User: The target is a DUF3558 domain-containing protein from Allokutzneria, possibly just one domain of it. The site mixes aromatic and aliphatic side chains with charged and polar ones. How can a nanobody cover the greasy parts without leaving polar groups unpartnered?

Target: MPDHPVRRLGLIAVVLAVAITGCTTSQAGTAIPQDTITEVARPAATTTRRADRPRELKLDNIRPCELLTPAQRQELKIDQPFKELTEYNFNAPVCDFHSNPETASIVFVVLLDRDADFFAPGKLAAETRAIRVLGFPAFEAHVKQGKPGNEGCSVNVGVADGQVLRTQYVEQGRYKDPLSHEELCRRATRNAEIAVGNLLARG

Starting nanobody: EVQLQASGGGLVQAGGSLRLSCAASRSLLSSYSTGWYRQAPGKQRELVASINSNGDTNYPDSVKGRFAISRDNAENTVYLQMNSLKPEDTAVYYCNTKVLMDIEFWGQGTQVTVSS

Folding the sequences together gives this model.
């Protein structure tokens, strides 16, 4: 073992093979596409870190307006026709469930082109913390510059590789009885738990 | 994703005017807010004007009455009209848009220099 050149040859071959593939792209000079960090992380290591969740919940065929059952909509006091739309900056399906009694909206956004780390601290105009939603990694964020009665909290759940279920609880002029940041985020997290629970129940 | 391009900076004498433009690569109609910030050397970036989805505007006292933000939805462009410029308005000016309440996109800055 100590005197076998195989280890030296194998290491050189592995290194050279990586270098030969142009994956010595820890390469310098060009804008580095971070999605292919081969040198530091072996493929398995990168994949392993992103898979810290109970299972994958693919959103590819999920319409966000289906994320609340009729009974759940009634319990949450959703009394307006829900709005189905596209958020053009992310090309993302959106559903807006509005409650006149609560003077607030529950919003779901299906993001198919990013991981939850996109919502880590420093990327949002919000104070952010890491949480778990039914075992899934998530980021909770409340707006830094909101006004009482028009504030909100978001919860961005990493449900699958490159896919995020975003939930927002947003006050829509609730000036008479504005909610605290803690309550806004509690409601956003509750709604995320409901939606993820419904996804889990579908199989 | 939206990309923002700020332009219209330059050198101007005190009392003069400039108009900055922030051209967006996508519609800003669904943005929560769009605004202008500035940063002078050694200082923190500060808001100088914002316009929300309802068309409401906001300005700090340092520029209120001198600066005006406006939006052209057909051109996906937000403007900052800066009048009665003072040397203390010298800074790099950045535009920013907030999507989904809290997701920020920033343009590259444009330099404004106000000489006495």
């Amino acid at each position: 073992m100590p005197d076998h050149p195989v280890r030296r040859l194998g290491l050189i071959a592995v290194v050279l093979a990586v270098a030969i593939t142009g994956c010595t792209t820890s390469q310098a000079g060009t804008a580095i596409p971070q999605d292919t960090i081969t040198e530091v992380a072996r493929p398995a290591a990168t994949t392993t870190r992103r898979a810290d969740r109970p299972r994958e919940l693919k959103l590819d065929n999920i319409r966000p307006c289906e994320l609340l059952t009729p009974a759940q909509r009634q319990e949450l006091k959703i009394d307006q026709p829900f709005k189905e739309l596209t958020e053009y900056n992310f090309n993302a399906p959106v559903c807006d469930f509005h409650s006149n009694p609560e003077t607030a909206s529950i919003v779901f956004v299906v993001l198919l082109d990013r991981d939850a780390d996109f919502f880590a601290p420093g990327k949002l105009a919000a104070e952010t913390r890491a949480i778990r939603v039914l075992g899934f990694p998530a980021f909770e964020a409340h707006v830094k510059q909101g006004k009482p009665g028009n504030e909100g909290c978001s919860v961005n759940v990493g449900v699958a590789d490159g896919q995020v279920l975003r939930t927002q609880y947003v006050e829509q002029g609730r000036y008479k009885d504005p909610l605290s940041h803690e309550e806004l985020c509690r409601r956003a997290t509750r709604n995320a738990e409901i939606a993820v629970g419904n996804l889990l129940a579908r199989g | 994703e939206v990309q923002l391009q700020a332009s219209g900076g330059g050198l101007v004498q005190a009392g003069g005017s400039l108009r900055l433009s922030c051209a967006a690569s996508r519609s800003l109609l669904s943005s929560y807010s769009t605004g202008w910030y500035r940063q002078a050397p050694g200082k923190q970036r500060e808001l100088v004007a914002s316009i929300n989805s309802n068309g409401d505007t906001n300005y700090p006292d340092s520029v209120k009455g001198r600066f005006a933000i406006s939006r052209d939805n057909a051109e996906n462009t937000v403007y900052l009209q800066m009048n009665s410029l003072k040397p203390e308005d010298t800074a790099v000016y950045y535009c920013n848009t907030k999507v989904l309440m809290d997701i920020e996109f920033w343009g590259q800055g444009t330099q404004v220099t106000v000489s006495s």

Expert: At the start it relies mostly on CDR3, where L100 and I103 lie against target F90 and D102 pairs with target R166. Numbering is sequential along each chain, not an antibody scheme. Every structure and effect on binding described here is computed, not measured.

User: What does the first trial, L100->F/D102->E in CDR3, do?

Expert: It ranks about the same, so the starting design remains the parent sequence. F100 touches the same target residues as leucine: E87, F90, V109 and R166. The longer E102 keeps the salt bridge to R166 and the hydrogen bond to target S154, but loses a backbone hydrogen bond with target A125. The central chemistry is conserved.

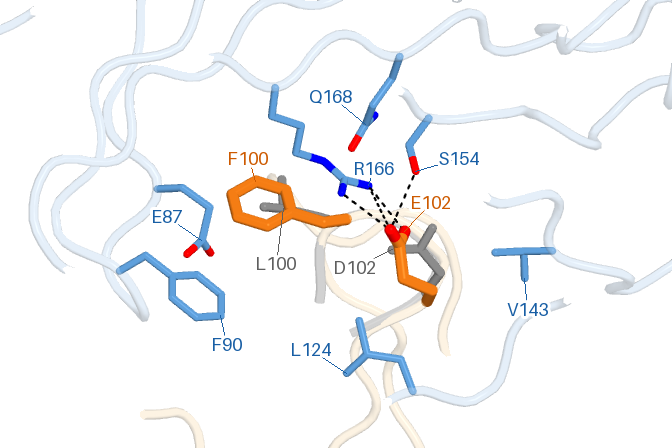
L100->F/D102->E near target F90, S154 and R166, with old side chains gray, new ones orange and target residues blue. Each close-up shows one of several predicted models, with close polar atoms joined by dashes; some don't hold up in repeat predictions, and the text doesn't count them.

User: And S27->L in CDR1 with L100->R?

Expert: That ranks far worse, with no reliable pose. Binder S27 had no steady contact, whereas L100 lay against target F90, V109 and R166. A positive charge in that greasy patch, beside another arginine, is the likelier problem.

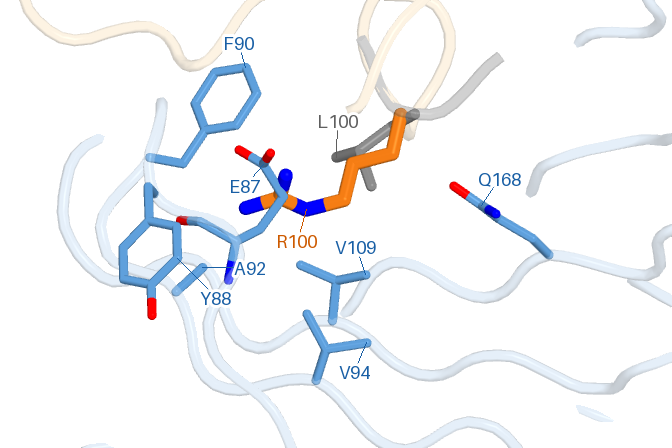
L100->R among target E87, F90 and V109.

User: What about N58->Y in CDR2 with D102->E?

Expert: The pair ranks better and becomes the parent sequence. Binder N58 made no steady contact, but Y58 reaches target G146. E102 holds S154 and R166, while binder N54 and D56 gain hydrogen bonds to target Q172 and Y175. Since D102->E also appeared in a neutral trial, CDR2 may supply the gain, though neither substitution is tested alone.

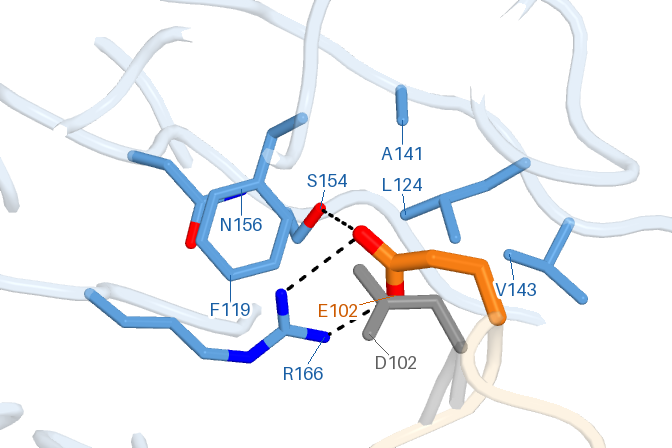
D102->E beside target L124, V143, S154 and R166.

User: How does Y58->F/L100->G fare?

Expert: Far worse in the ranking, and the complex cannot be placed with confidence. Binder position 58 loses only a hydroxyl, but glycine removes the whole side chain covering target F90 and V109 and may loosen CDR3.

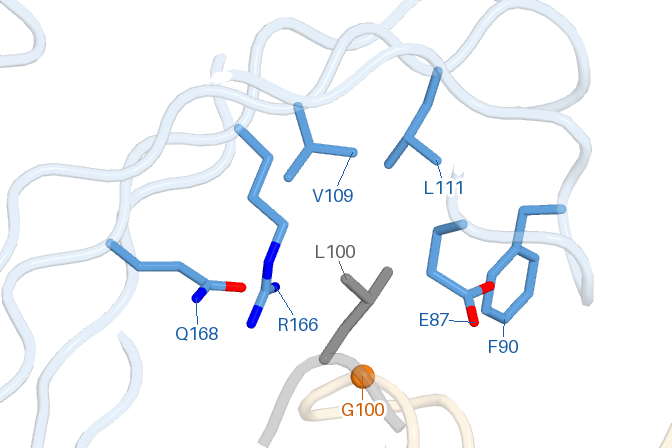
L100->G facing target F90, V109 and R166.

User: And L100->N/M101->L, both in CDR3?

Expert: This ranks far worse, without a dependable pose. Asparagine puts a polar amide where leucine met nonpolar surface. Branched leucine may also fit poorly where flexible M101 lay along target V143, G152, C153 and S154.

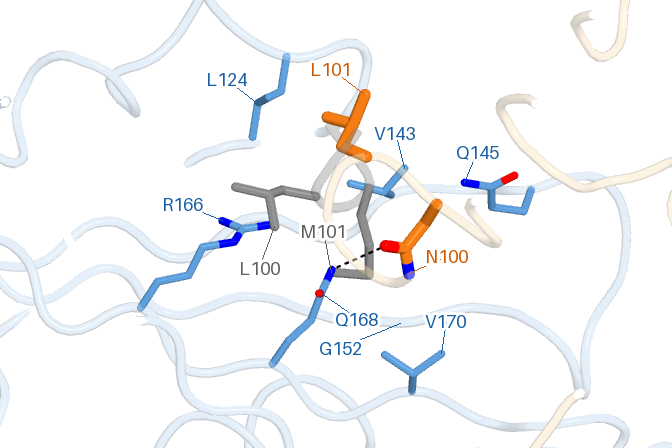
L100->N/M101->L near target V143, G152 and R166.

User: What happens with N54->R/D56->N in CDR2?

Expert: It ranks better, and both substitutions join the parent sequence. Binder N54 hydrogen-bonded to target Q172; the longer R54 rests against it and reaches a hydrogen bond with target H98. N56 gives up aspartate's bond to Y175 for bonds to the side chain and backbone of Q172. An amide can donate as well as accept, which plausibly suits this polar loop.

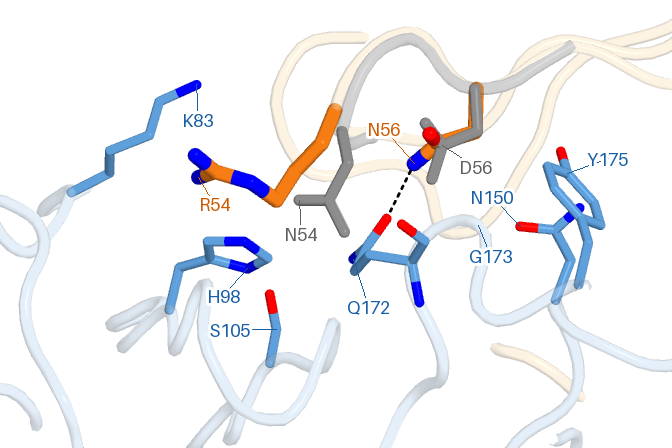
N54->R/D56->N around target H98, Q172 and Y175.

User: What of R26->Y/S27->G/Y32->W in CDR1, plus L100->V?

Expert: The variant ranks far worse and has no trustworthy pose. Binder R26 and S27 had rested on target Y88, and Y32 had hydrogen-bonded to the backbone of target N150 and G152. Tryptophan lacks tyrosine's hydroxyl, and valine shortens the reach toward F90. Any of these could matter.

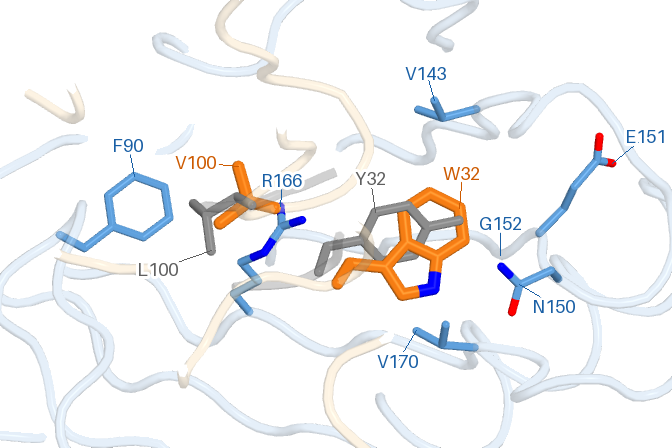
Y32->W/L100->V near target F90, N150 and G152.

User: And S30->R/Y32->I/T57->S/F105->Y, spread over all three loops?

Expert: It ranks far worse, and the pose shifts. Binder R30 trades serine's hydrogen bond to target E87 for one to the T86 backbone. I32 only grazes the target, losing tyrosine's bonds to N150 and G152. S57 and Y105 lose their predecessors' contacts with target Y175 and N89. The cost may well be shared.

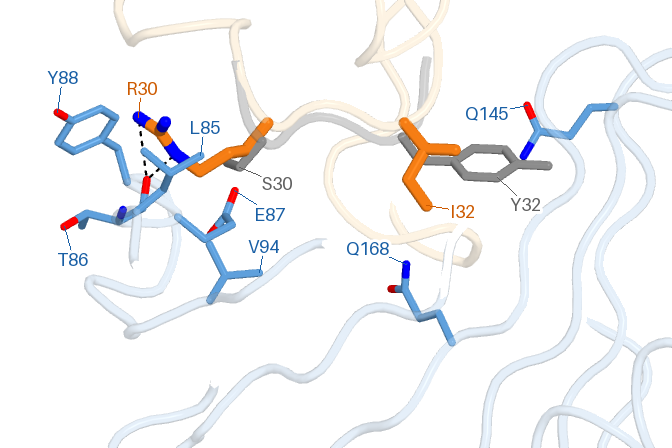
S30->R/Y32->I near target T86, E87 and Q145.

User: How about S30->Y in CDR1 with R54->I in CDR2?

Expert: These rank far worse together. Binder Y30 keeps target L85 but loses E87. I54 still touches Q172, but a hydrocarbon side chain cannot replace arginine's hydrogen bond to H98. Binder S53 and N56 also lose bonds to Q172, suggesting a disturbed polar network.

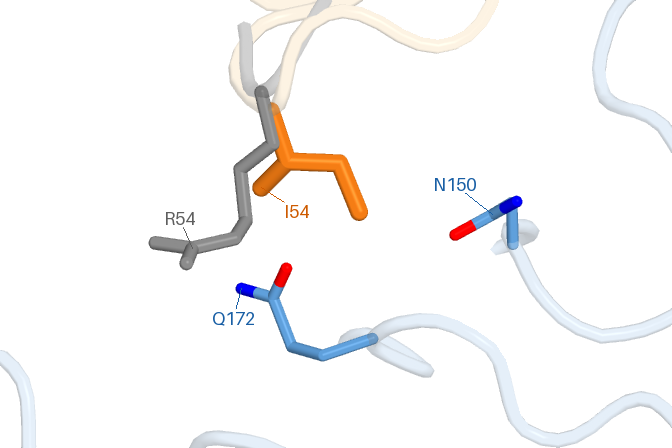
R54->I beside target N150 and Q172.

User: And S30->K/R54->Y at the same positions?

Expert: The ranking is again far worse. Binder K30 loses target E87 despite its opposite charge. Y54 forms hydrogen bonds to target D96 and S105, yet the bond to H98 goes, along with bonds from binder S53 and N56 to Q172. New hydrogen bonds apparently need not repay those displaced.

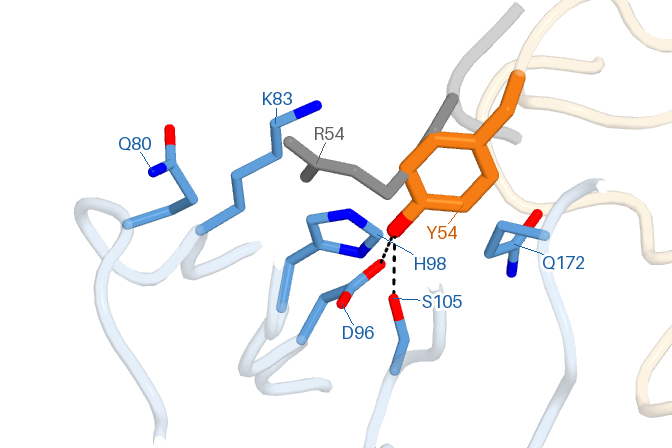
R54->Y among target D96, H98, S105 and Q172.

User: What does L29->V in CDR1 do with E102->I?

Expert: It ranks far worse, leaving the pose uncertain. Binder L29 had touched target L85, which valine may not reach. Isoleucine could suit target L124, A126 and A141, but cannot replace glutamate's bonds to S154 and R166. Leaving R166 unpartnered is a plausible cause.

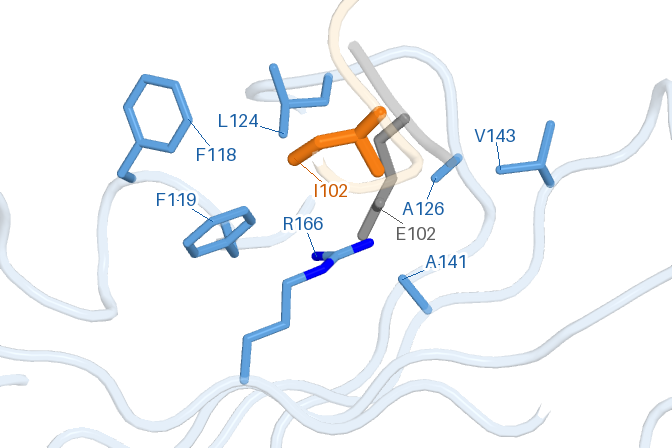
E102->I near target L124, A141 and R166.

User: And S30->T/S33->A/N52->S/L100->F, across the three loops?

Expert: This set ranks better and is carried into the parent sequence. Binder T30 loses serine's hydrogen bond but still touches target L85 and E87, and adds V94. F100 covers F90 and R166 and regains V109, which leucine had lost. S52 keeps a bond to Q172 while dropping N150, and position 33 has no steady contact before or after. Fuller nonpolar packing may explain the gain, but F100 was in a neutral pair earlier and cannot claim it alone.

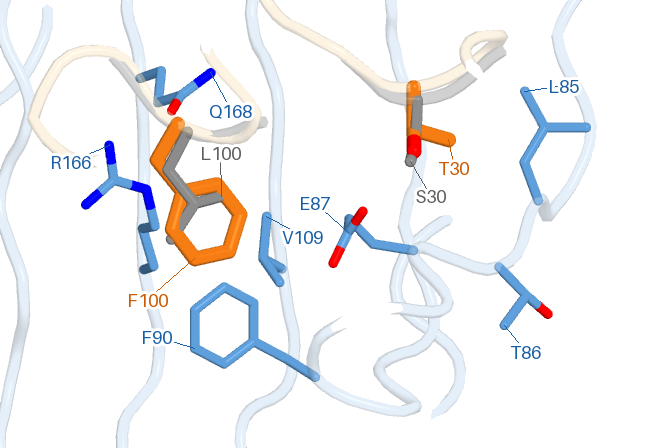
S30->T/L100->F against target L85, E87, F90 and V109.

User: What about Y32->D/R54->K/Y58->S/M101->R?

Expert: It ranks worse and adopts a different pose. Binder D32, K54 and S58 have no steady contacts. Gone are Y32's backbone partners, Y58's contact with target K147, and R54's links to target H98 and D96, the latter a salt bridge in this parent. R101 leaves methionine's spot along G152 to S154 and bonds to N150 and Q172, apparently without compensating.

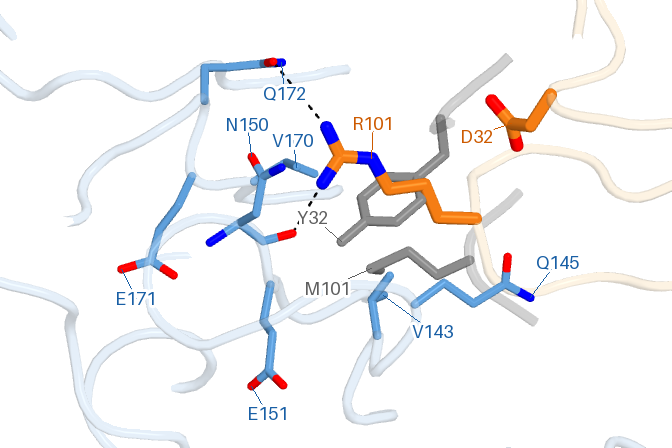
Y32->D/M101->R near target Q145, N150 and Q172.

User: And T30->M/Y58->M, in CDR1 and CDR2?

Expert: That pair ranks worse. Binder M30 keeps target L85 and V94 but loses E87, as every larger residue tried here does. M58 touches target G146 and K147, while binder K64 comes close to K147, where like charges may repel.

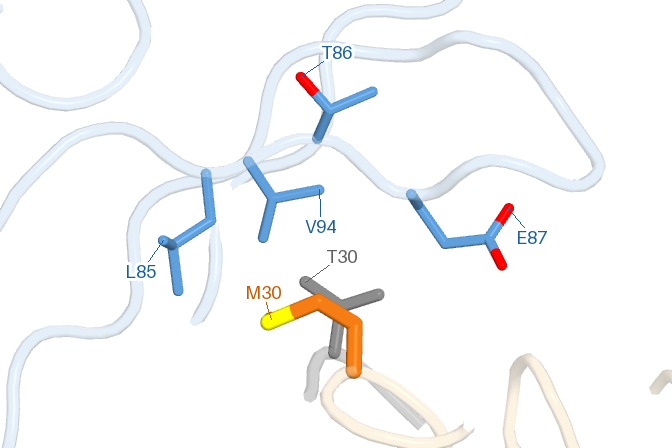
T30->M beside target L85, E87 and V94.

User: How does M101->F/F105->L in CDR3 turn out?

Expert: It ranks far worse. Binder F101 keeps methionine's contacts and adds target H142 and Q168, while position 105 only brushes N89 either way. Binder R26 loses its hydrogen bond to Y88, and K98 its packing against Q145. The contacts do not clearly explain so large a drop, though a rigid ring may strain the fit.

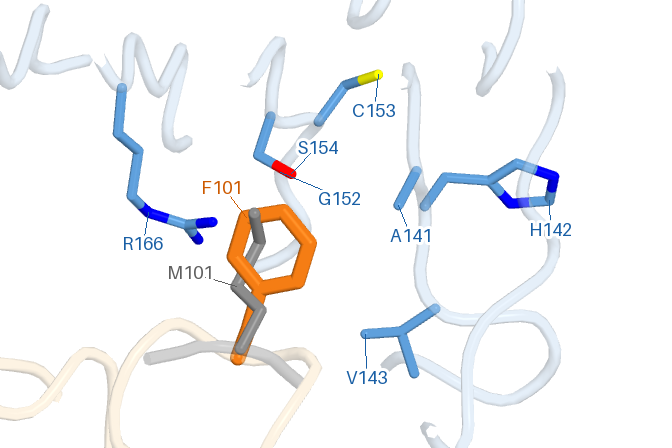
M101->F against target V143, G152, C153 and S154.

User: Which design is best overall, and what does this target want?

Expert: The best carries S30->T/S33->A/N52->S/N54->R/D56->N/N58->Y/L100->F/D102->E. It ranks far better than the start, with a confidently predicted interface.

Final nanobody: EVQLQASGGGLVQAGGSLRLSCAASRSLLTSYATGWYRQAPGKQRELVASISSRGNTYYPDSVKGRFAISRDNAENTVYLQMNSLKPEDTAVYYCNTKVFMEIEFWGQGTQVTVSS

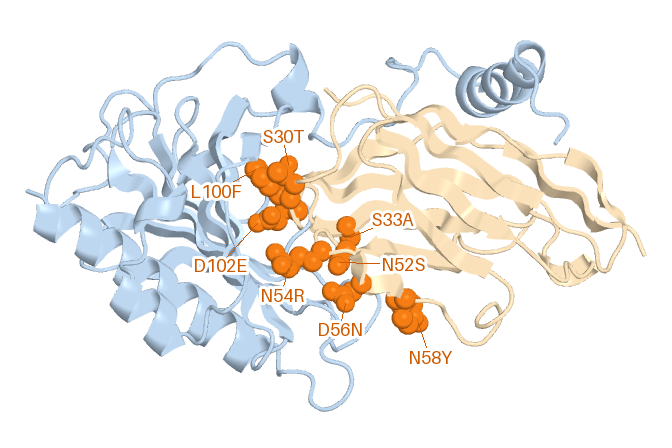
The whole final complex, with the target pale blue, the binder pale orange and side chains that differ from the start as orange spheres.

The predictions favor a CDR3 with leucine or phenylalanine at 100 over target F90, flexible methionine at 101, an acid at 102 for S154 and R166, and I103 against F90 and F118. In CDR2 they favor R54 reaching D96 and H98, small polar residues at 52, 53 and 56 around Q172, and Y58 by K147. In CDR1 they favor serine or threonine at 30 beside E87, and Y32 bonding to the backbone of N150 and G152.

Because substitutions always came in groups, the cautions are inferences: avoid small, polar or charged residues at binder position 100, bulk at 30, removing the acid at 102, and replacing Y32, R54 or M101 merely to gain other contacts.